# Mutational analysis of a minibinder against a Thioclava DUF4019 domain-containing protein

The target is a DUF4019 domain-containing protein from Thioclava.

Target sequence: MRRTLALLVLALSGHAAIAAPDYLDDRSTPAALVRSLYNAISLQQYARAWSYFADAEKERDYADFAKGYADTAAASVTVGPVTSEGAAGSIYTTLGVTVTARTTDGNTESFGGCYVVRQIQPAIQEPPFTPLQIEDGHLVPRPADDAMPSSCDAQGKPQF

Starting binder sequence: MFLELELNGKKQYIAIYEKLEPGEEPEKVTIAHPAGWTYILYKELSELYSEEDVKKIKEKAKEIIEKENQ

Computed backbone of the complex, before any changes:
């Protein structure tokens, strides 16, 4: 007569039912690169996350980079406006994004802003090959229902 | 140095990677948060942050510079 109460207790443990995402390492497009960044964050693979950024963007210390995500249990990205322009042998793509982060203490936080991804034209490169890399990023806290920027400028600064 | 601050009611972190003397202002600051990092020109902070939060960022930047020269 107490067998029906056990099912209600298990429903409160929903966190255990969420599987880790599959590994995604896709540098084929700017949007795929940004999705792979947040896949890496959600798998706590901070060296892979770091590898998606250009060297100039990586002026910061790797240990600090990893520490900045220490409170992030998972993160998901939504890509919005995408614009591209060519300059001096590269294609620069700006992406409007929203990011929803689930913190390790169980909160959900929403951010919006822009990424800039540089593709040095593959046909003009010599070894070592430089794949698509994140050149710049500007993300700020936003209300969850108003996080997507209306536009991004060429430097990746969002307009809300 | 990597210091905590509160921006728009949320815990974030600030770092400065330039080598500076007390009284100097950085060219750029880095703000870390659960969704990622923002690397921004000091002169352009008001384009992304409220006046209240810009003040907090600048106060923390001065604190970092002073502590790194102790």
């Amino acid at each position: 007569m107490r067998r029906t109460l056990a099912l209600l207790v298990l429903a409160l443990s929903g966190h255990a039912a969420i599987a880790a995402p599959d590994y995604l390492d896709d540098r084929s497009t700017p949007a795929a690169l940004v999705r792979s960044l947040y896949n890496a964050i959600s798998l706590q693979q901070y060296a892979r996350a770091w590898s998606y950024f250009a060297d100039a963007e990586k002026e910061r210390d790797y240990a600090d980079f990893a520490k900045g995500y220490a409170d992030t249990a998972a993160a998901s990205v939504t890509v919005g406006p995408v614009t591209s322009e060519g300059a001096a042998g590269s294609i620069y793509t700006t992406l409007g994004v929203t990011v929803t982060a689930r913190t390790t203490d169980g909160n959900t936080e929403s951010f919006g802003g822009c990424y800039v991804v540089r593709q040095i034209q593959p046909a003009i490169q010599e070894p070592p090959f430089t794949p698509l890399q994140i050149e710049d990023g500007h993300l700020v806290p936003r209300p969850a229902d108003d996080a997507m920027p209306s536009s991004c400028d060429a430097q990746g600064k969002p307009q809300f | 140095m990597f210091l905590e601050l509160e921006l728009n009611g949320k815990k974030q972190y600030i770092a400065i990677y330039e080598k500076l003397e007390p009284g100097e202002e950085p060219e750029k600051v880095t703000i870390a948060h659960p969704a990622g990092w923002t690397y921004i020109l000091y002169k352009e902070l008001s384009e992304l942050y409220s006046e209240e939060d810009v003040k907090k960022i600048k106060e923390k930047a001065k604190e970092i510079i002073e502590k790194e020269n102790q």

All structures and effects on binding described here are computed predictions, not measurements.

## 1. E44N

With E44N, predicted affinity falls below that of the starting design. Binder Glu44 sits in a loop and forms a salt bridge with target Lys157. The variant cannot be placed reliably on the target, but a likely cost is that neutral asparagine cannot keep this charge pair.

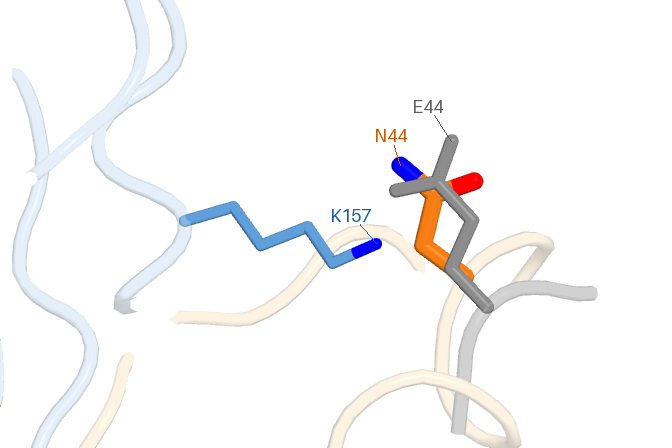
E44N, with the old side chain in gray, the new one in orange and target Lys157 in blue. These views use one predicted model apiece and draw its polar contacts as dashes; only those that persist from model to model count as bonds in the text.

## 2. Y17W/Y49I

Y17W/Y49I is a poorer predicted binder than the starting design. Both binder tyrosines lie in loops: Tyr17 rests against target Arg60 and hydrogen-bonds to Asp64, while Tyr49 touches target Val140. Tryptophan lacks the tyrosine hydroxyl, which may matter, but the variant's binding mode is uncertain and the two effects cannot be separated.

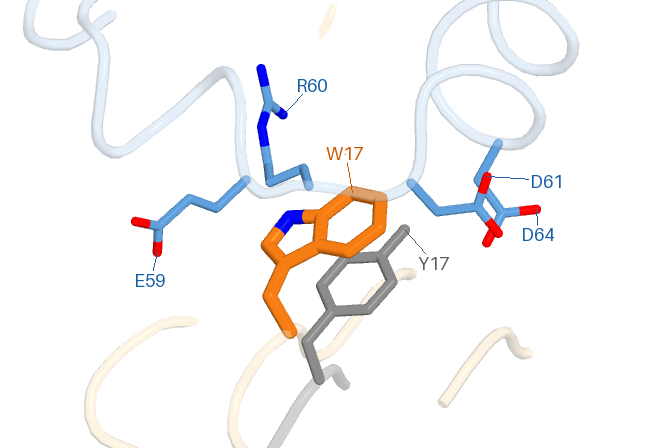
Y17W beside target Glu59, Arg60, Asp61 and Asp64.

## 3. Y17E/H33T

Y17E/H33T leaves predicted affinity about the same, and the starting design remains the running best. Binder Glu17 trades the tyrosine's contacts for a salt bridge with target Arg60. In binder strand 3, Thr33 still touches target Phe111 but loses the histidine's packing and hydrogen bond with Leu139. Among other shifts, binder Lys10 gains a salt bridge with target Glu109, so gains may offset losses.

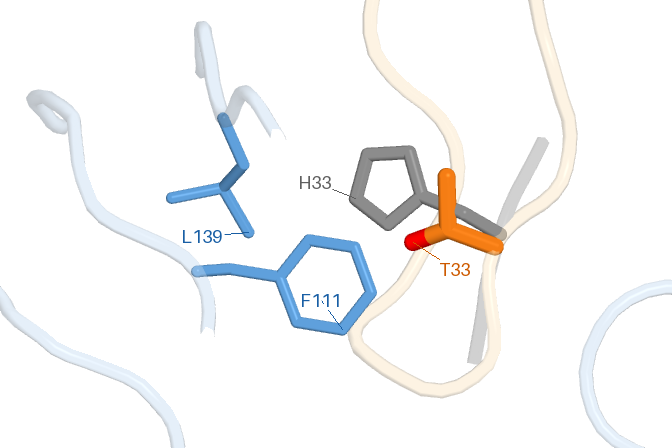
H33T with target Phe111 and Leu139.

## 4. P34Y/W37N

Predicted affinity falls sharply with P34Y/W37N. In the running best, the binder's loop residue Pro34 lies against target Thr103 and Phe111, and its strand 4 residue Trp37 spans target Arg60, Asp64, Phe65, Gly68 and Tyr69. No dependable complex emerges for the variant. A small, polar asparagine probably cannot cover the indole's surface, and tyrosine may crowd the loop.

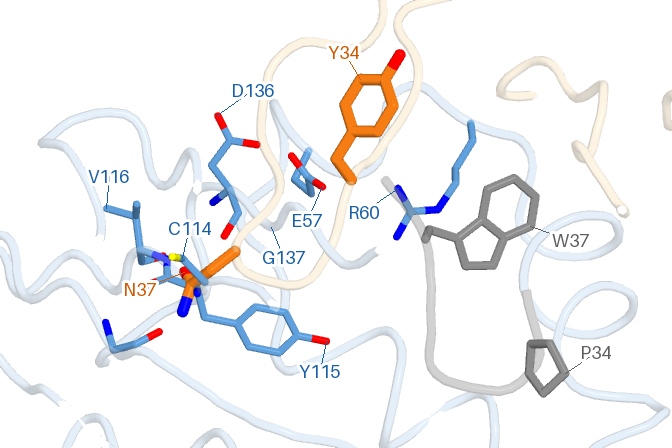
P34Y/W37N laid onto the earlier design's pose, with target residues including Arg60, Tyr115 and Asp136.

## 5. P34S

P34S raises predicted affinity and becomes the running best. Binder Ser34 keeps the backbone hydrogen bond to target Thr72 and exchanges proline's packing against Thr103 and Phe111 for a hydrogen bond to target Glu109. Binder Tyr17 also gains contact with target Asp61. A small hydrogen-bond donor appears to suit the nearby carboxylate better than a nonpolar ring does.

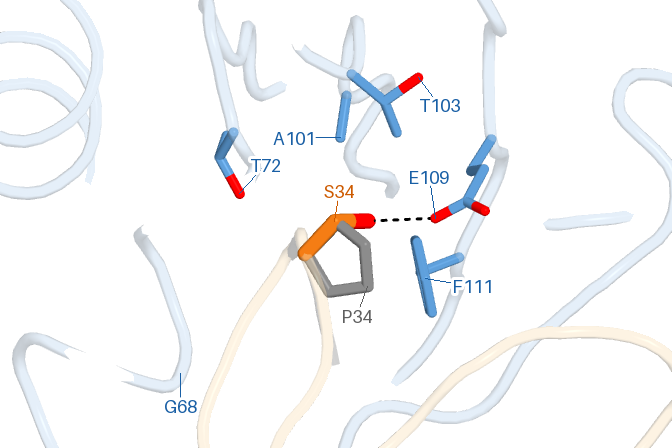
P34S among target residues including Thr72, Thr103, Glu109 and Phe111.

## 6. Y39A

Added to the P34S design, Y39A is expected to hurt binding. In binder strand 4, Ala39 preserves the backbone hydrogen bond to target His138 but loses the tyrosine's contact with target Arg60. This suggests that the side chain contributes something beyond the main-chain bond.

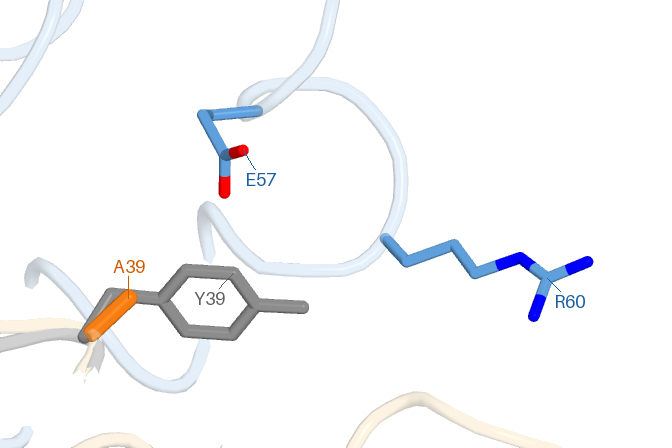
Y39A near target Glu57 and Arg60.

## 7. Y17E

Predicted affinity is lower with Y17E than in the running best. Binder Tyr17 contacts target Arg60, Asp61 and Asp64, hydrogen-bonding to the last. Glutamate gives these up and lies near target Glu59, where repulsion is plausible, and binder Lys11 loses its salt bridge to target Asp71. The Arg60 salt bridge of variant 3 does not recur in this background.

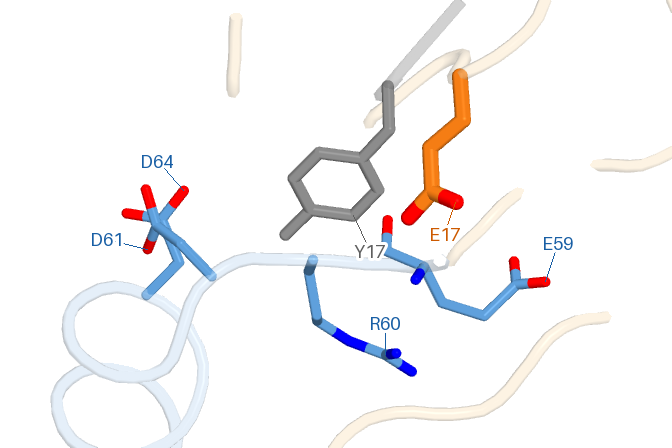
Y17E with target Glu59, Arg60, Asp61 and Asp64.

## 8. T38N

T38N gives a better predicted binder and is carried forward with P34S. Like threonine, Asn38 in binder strand 4 lies against target His138 and hydrogen-bonds to the Leu139 backbone, so local contacts do not explain the gain. Elsewhere, binder Trp37 exchanges target Asp64 for Trp50, binder Tyr49 leaves target Val140, and binder Glu47 settles against target Lys157, close to the like-charged Asp153.

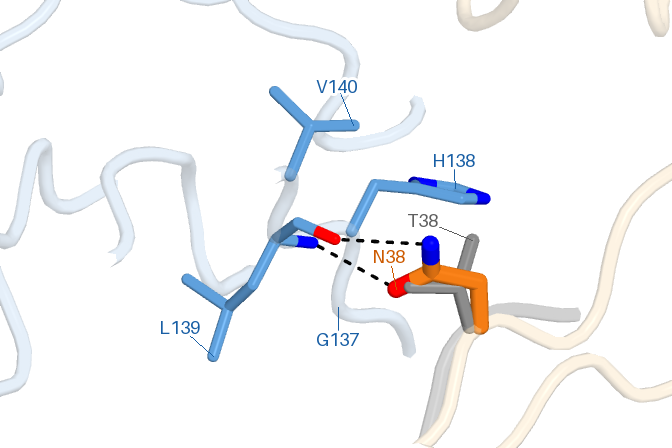
T38N alongside target Gly137, His138, Leu139 and Val140.

## 9. W37F/I40N

W37F/I40N has far lower predicted affinity than the running best, P34S/T38N. In binder strand 4, Trp37 contacts target Trp50, Arg60 and Phe65, whereas Ile40 only grazes target His138. The variant has no well-defined placement. Phenylalanine may be too small, or asparagine may destabilize the strand; neither mutation is tested alone.

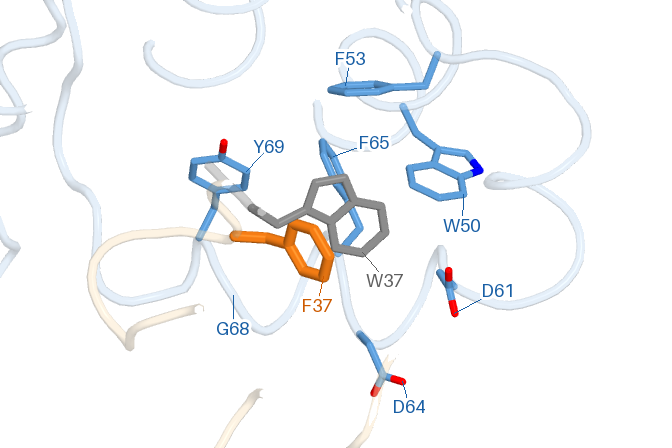
W37F among target residues including Trp50, Asp64, Phe65 and Tyr69.

## 10. I40V

I40V lowers predicted affinity. Both side chains make only marginal contact with target His138, while binder Trp37 shifts from target Trp50 toward Asp64 and Tyr69. These contacts offer no clear explanation, although the larger isoleucine might help support the binder's own fold.

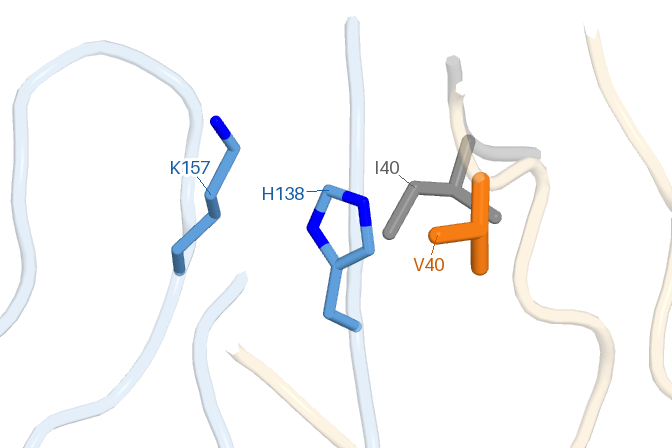
I40V with target His138 and Lys157.

## 11. N8W/Y39E

The N8W/Y39E variant is a much poorer predicted binder. In the running best, the binder's loop residue Asn8 touches target Pro141, and its Tyr39 hydrogen-bonds to target Glu59 and His138 and leans on Arg60. The variant's position is unresolved. Glutamate could be repelled by Glu59, and tryptophan may be too bulky beside Pro141.

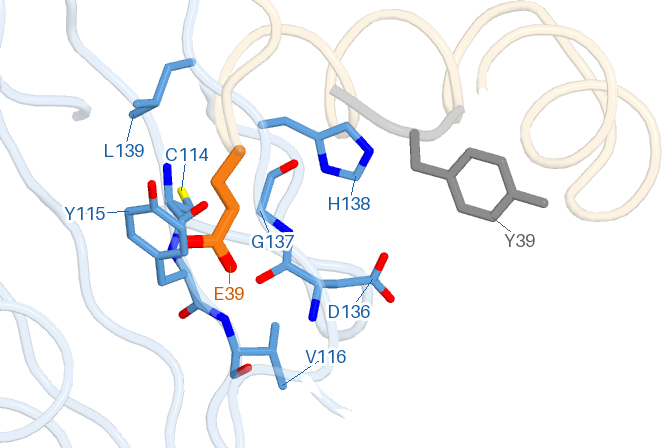
Y39E in the variant laid onto the earlier design's pose, with target residues including Tyr115, Asp136 and His138.

## 12. H33V/S34H

H33V/S34H is expected to hurt binding severely, and the modelled complex is unreliable. Valine cannot reproduce the side-chain hydrogen bond from binder His33 to the target Leu139 backbone. Histidine may also be too large where binder Ser34 bonds to target Thr72 and Glu109. Either mutation or both could be responsible.

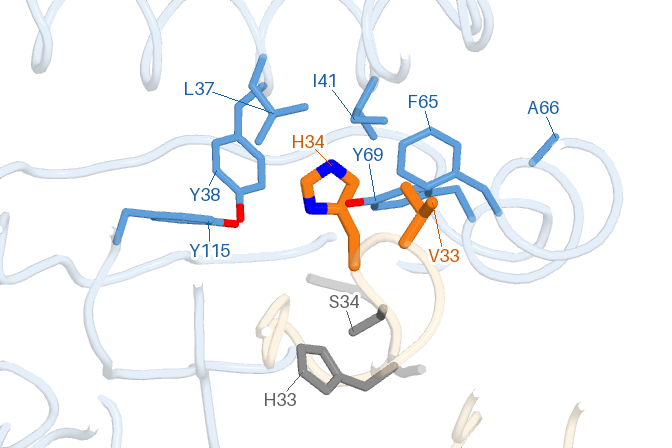
H33V/S34H laid onto the earlier design's pose, with target residues including Tyr38, Phe65 and Tyr69.

## 13. A35T

With A35T alone, predicted affinity falls steeply. The binder's loop residue Ala35 makes a backbone hydrogen bond to target Tyr38 and tucks against target Val99 and Phe111. The variant yields no trustworthy contacts, but this hydrophobic site probably has little room for a branched side chain.

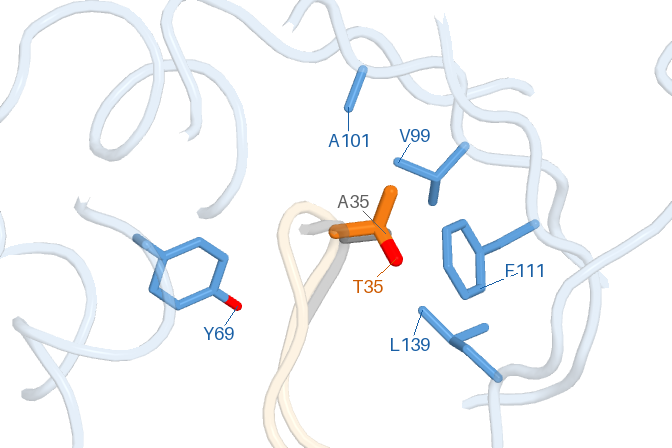
A35T with target Tyr69, Val99, Ala101, Phe111 and Leu139.

## 14. H33N

Predicted affinity is far lower with H33N. Binder Asn33 retains contact with target Phe111 and the hydrogen bond to the Leu139 backbone, but no longer packs against Leu139, and several other contacts shift. The hydrogen bond alone therefore seems insufficient. Lost packing is an incomplete explanation, however, since Thr33 also lacks it and is tolerated alongside Y17E in variant 3.

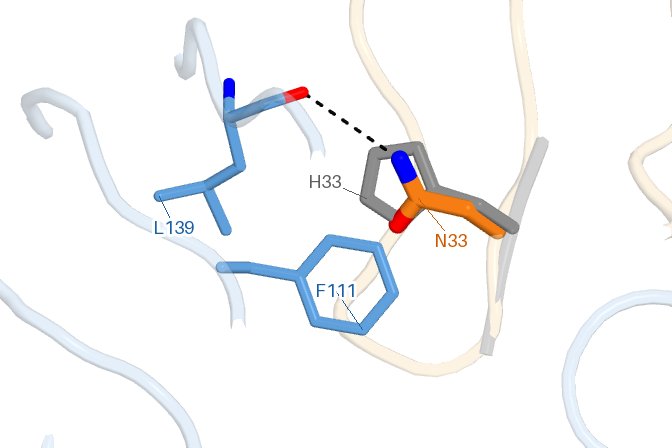
H33N beside target Phe111 and Leu139.

## 15. Q12H/A15V

Predicted affinity rises with Q12H/A15V, and both mutations join P34S/T38N in the running best. In binder strand 2, His12 rests against target Pro141, which glutamine only brushes, while Val15, like alanine, hardly reaches target Asp64. Ring packing on the proline and valine's preference for strands are both plausible contributors. Binder Trp37 moves toward target Asp64 and Tyr69, but does so in the poorer variant 10 as well.

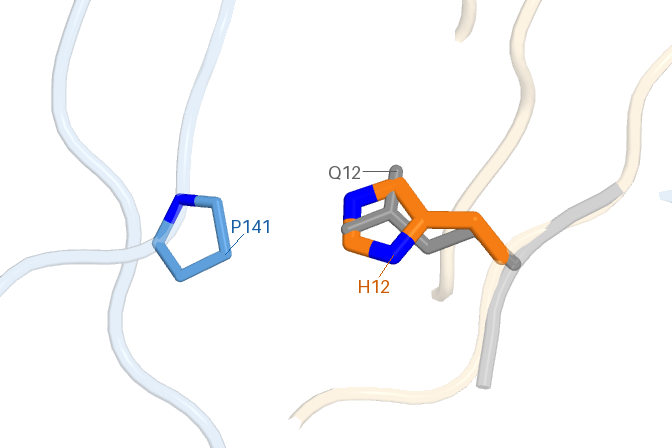
Q12H next to target Pro141.

## 16. K28R

Predicted affinity is essentially unchanged by K28R, which is not carried forward. Lys28 in binder strand 3 forms a salt bridge with target Glu59, whereas arginine finds no persistent partner. Binder Trp37 also loses contact with target Tyr69. The salt bridge thus appears dispensable.

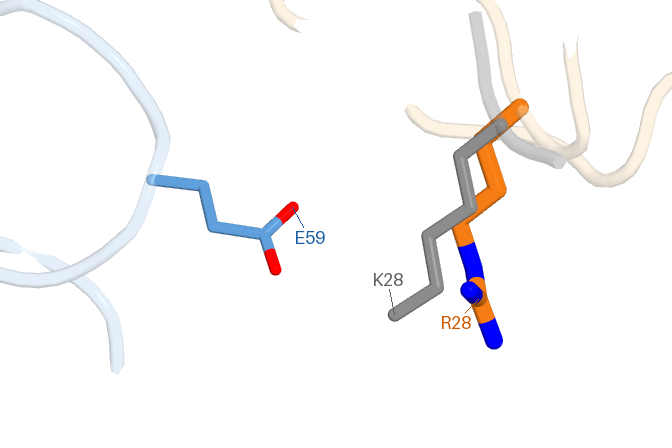
K28R with target Glu59.

## 17. H33Y/A35V

H33Y/A35V makes a far poorer predicted binder, with no credible arrangement on the target. Both mutations enlarge binder residues that meet the hydrophobic patch of target Val99, Phe111 and Leu139. Crowding by branched valine would agree with A35T, though tyrosine may also disrupt the hydrogen bond to the Leu139 backbone.

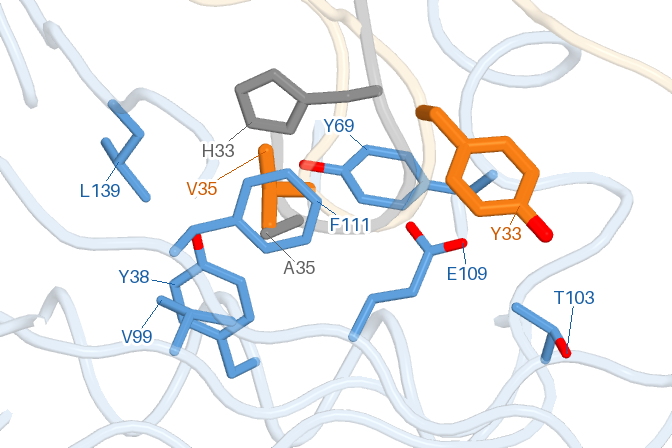
H33Y/A35V among target residues including Tyr38, Val99, Phe111 and Leu139.

## 18. S34D/I40V

S34D/I40V causes a large fall in predicted affinity and leaves the binding mode uncertain. Aspartate puts a negative charge where binder Ser34 hydrogen-bonds to target Glu109, which suggests repulsion. Binder Ile40 only skims target His138 and Lys157, but I40V is unfavorable in variant 10 and may share the cost.

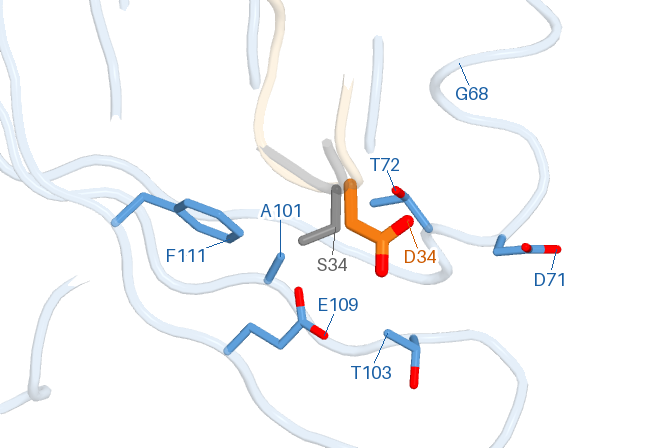
S34D with target residues including Asp71, Thr72, Glu109 and Phe111.

## Final design and target preferences

The best design overall carries Q12H/A15V/P34S/T38N. Its predicted affinity is far higher than that of the starting design, and its interface is modelled with confidence.

Final binder sequence: MFLELELNGKKHYIVIYEKLEPGEEPEKVTIAHSAGWNYILYKELSELYSEEDVKKIKEKAKEIIEKENQ

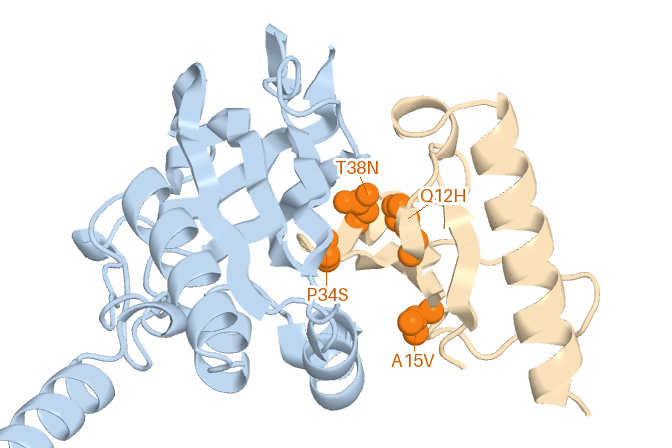
The final complex, with the target in pale blue, the binder in pale orange and the side chains that differ from the start as orange spheres.

The predictions favor an interface built around binder residues 33 to 39. Against the hydrophobic patch of target Val99, Phe111 and Leu139, they favor histidine at 33, which combines packing with a hydrogen bond, and a side chain as small as alanine at 35. Between these, serine at 34 offers a small donor to target Glu109. Asparagine at 38 and the backbone of 39 bond to the target strand at His138 and Leu139, while tyrosine at 39 reaches target Glu59 and Arg60. Tryptophan at 37 covers the target helix around Phe65 and Tyr69 and seems worth keeping, although it is replaced only in double mutants.

Around this core, the predictions favor binder Tyr17 beside target Asp64, an acidic residue at 44 opposite target Lys157, isoleucine over valine at 40, and the His12/Val15 pair in binder strand 2. They argue against branched side chains at 35, asparagine at 33 and truncation at 39. Bulky residues at 34 and new acidic groups near target Glu59 or Glu109 also look unfavorable, though much of that evidence comes from paired mutations.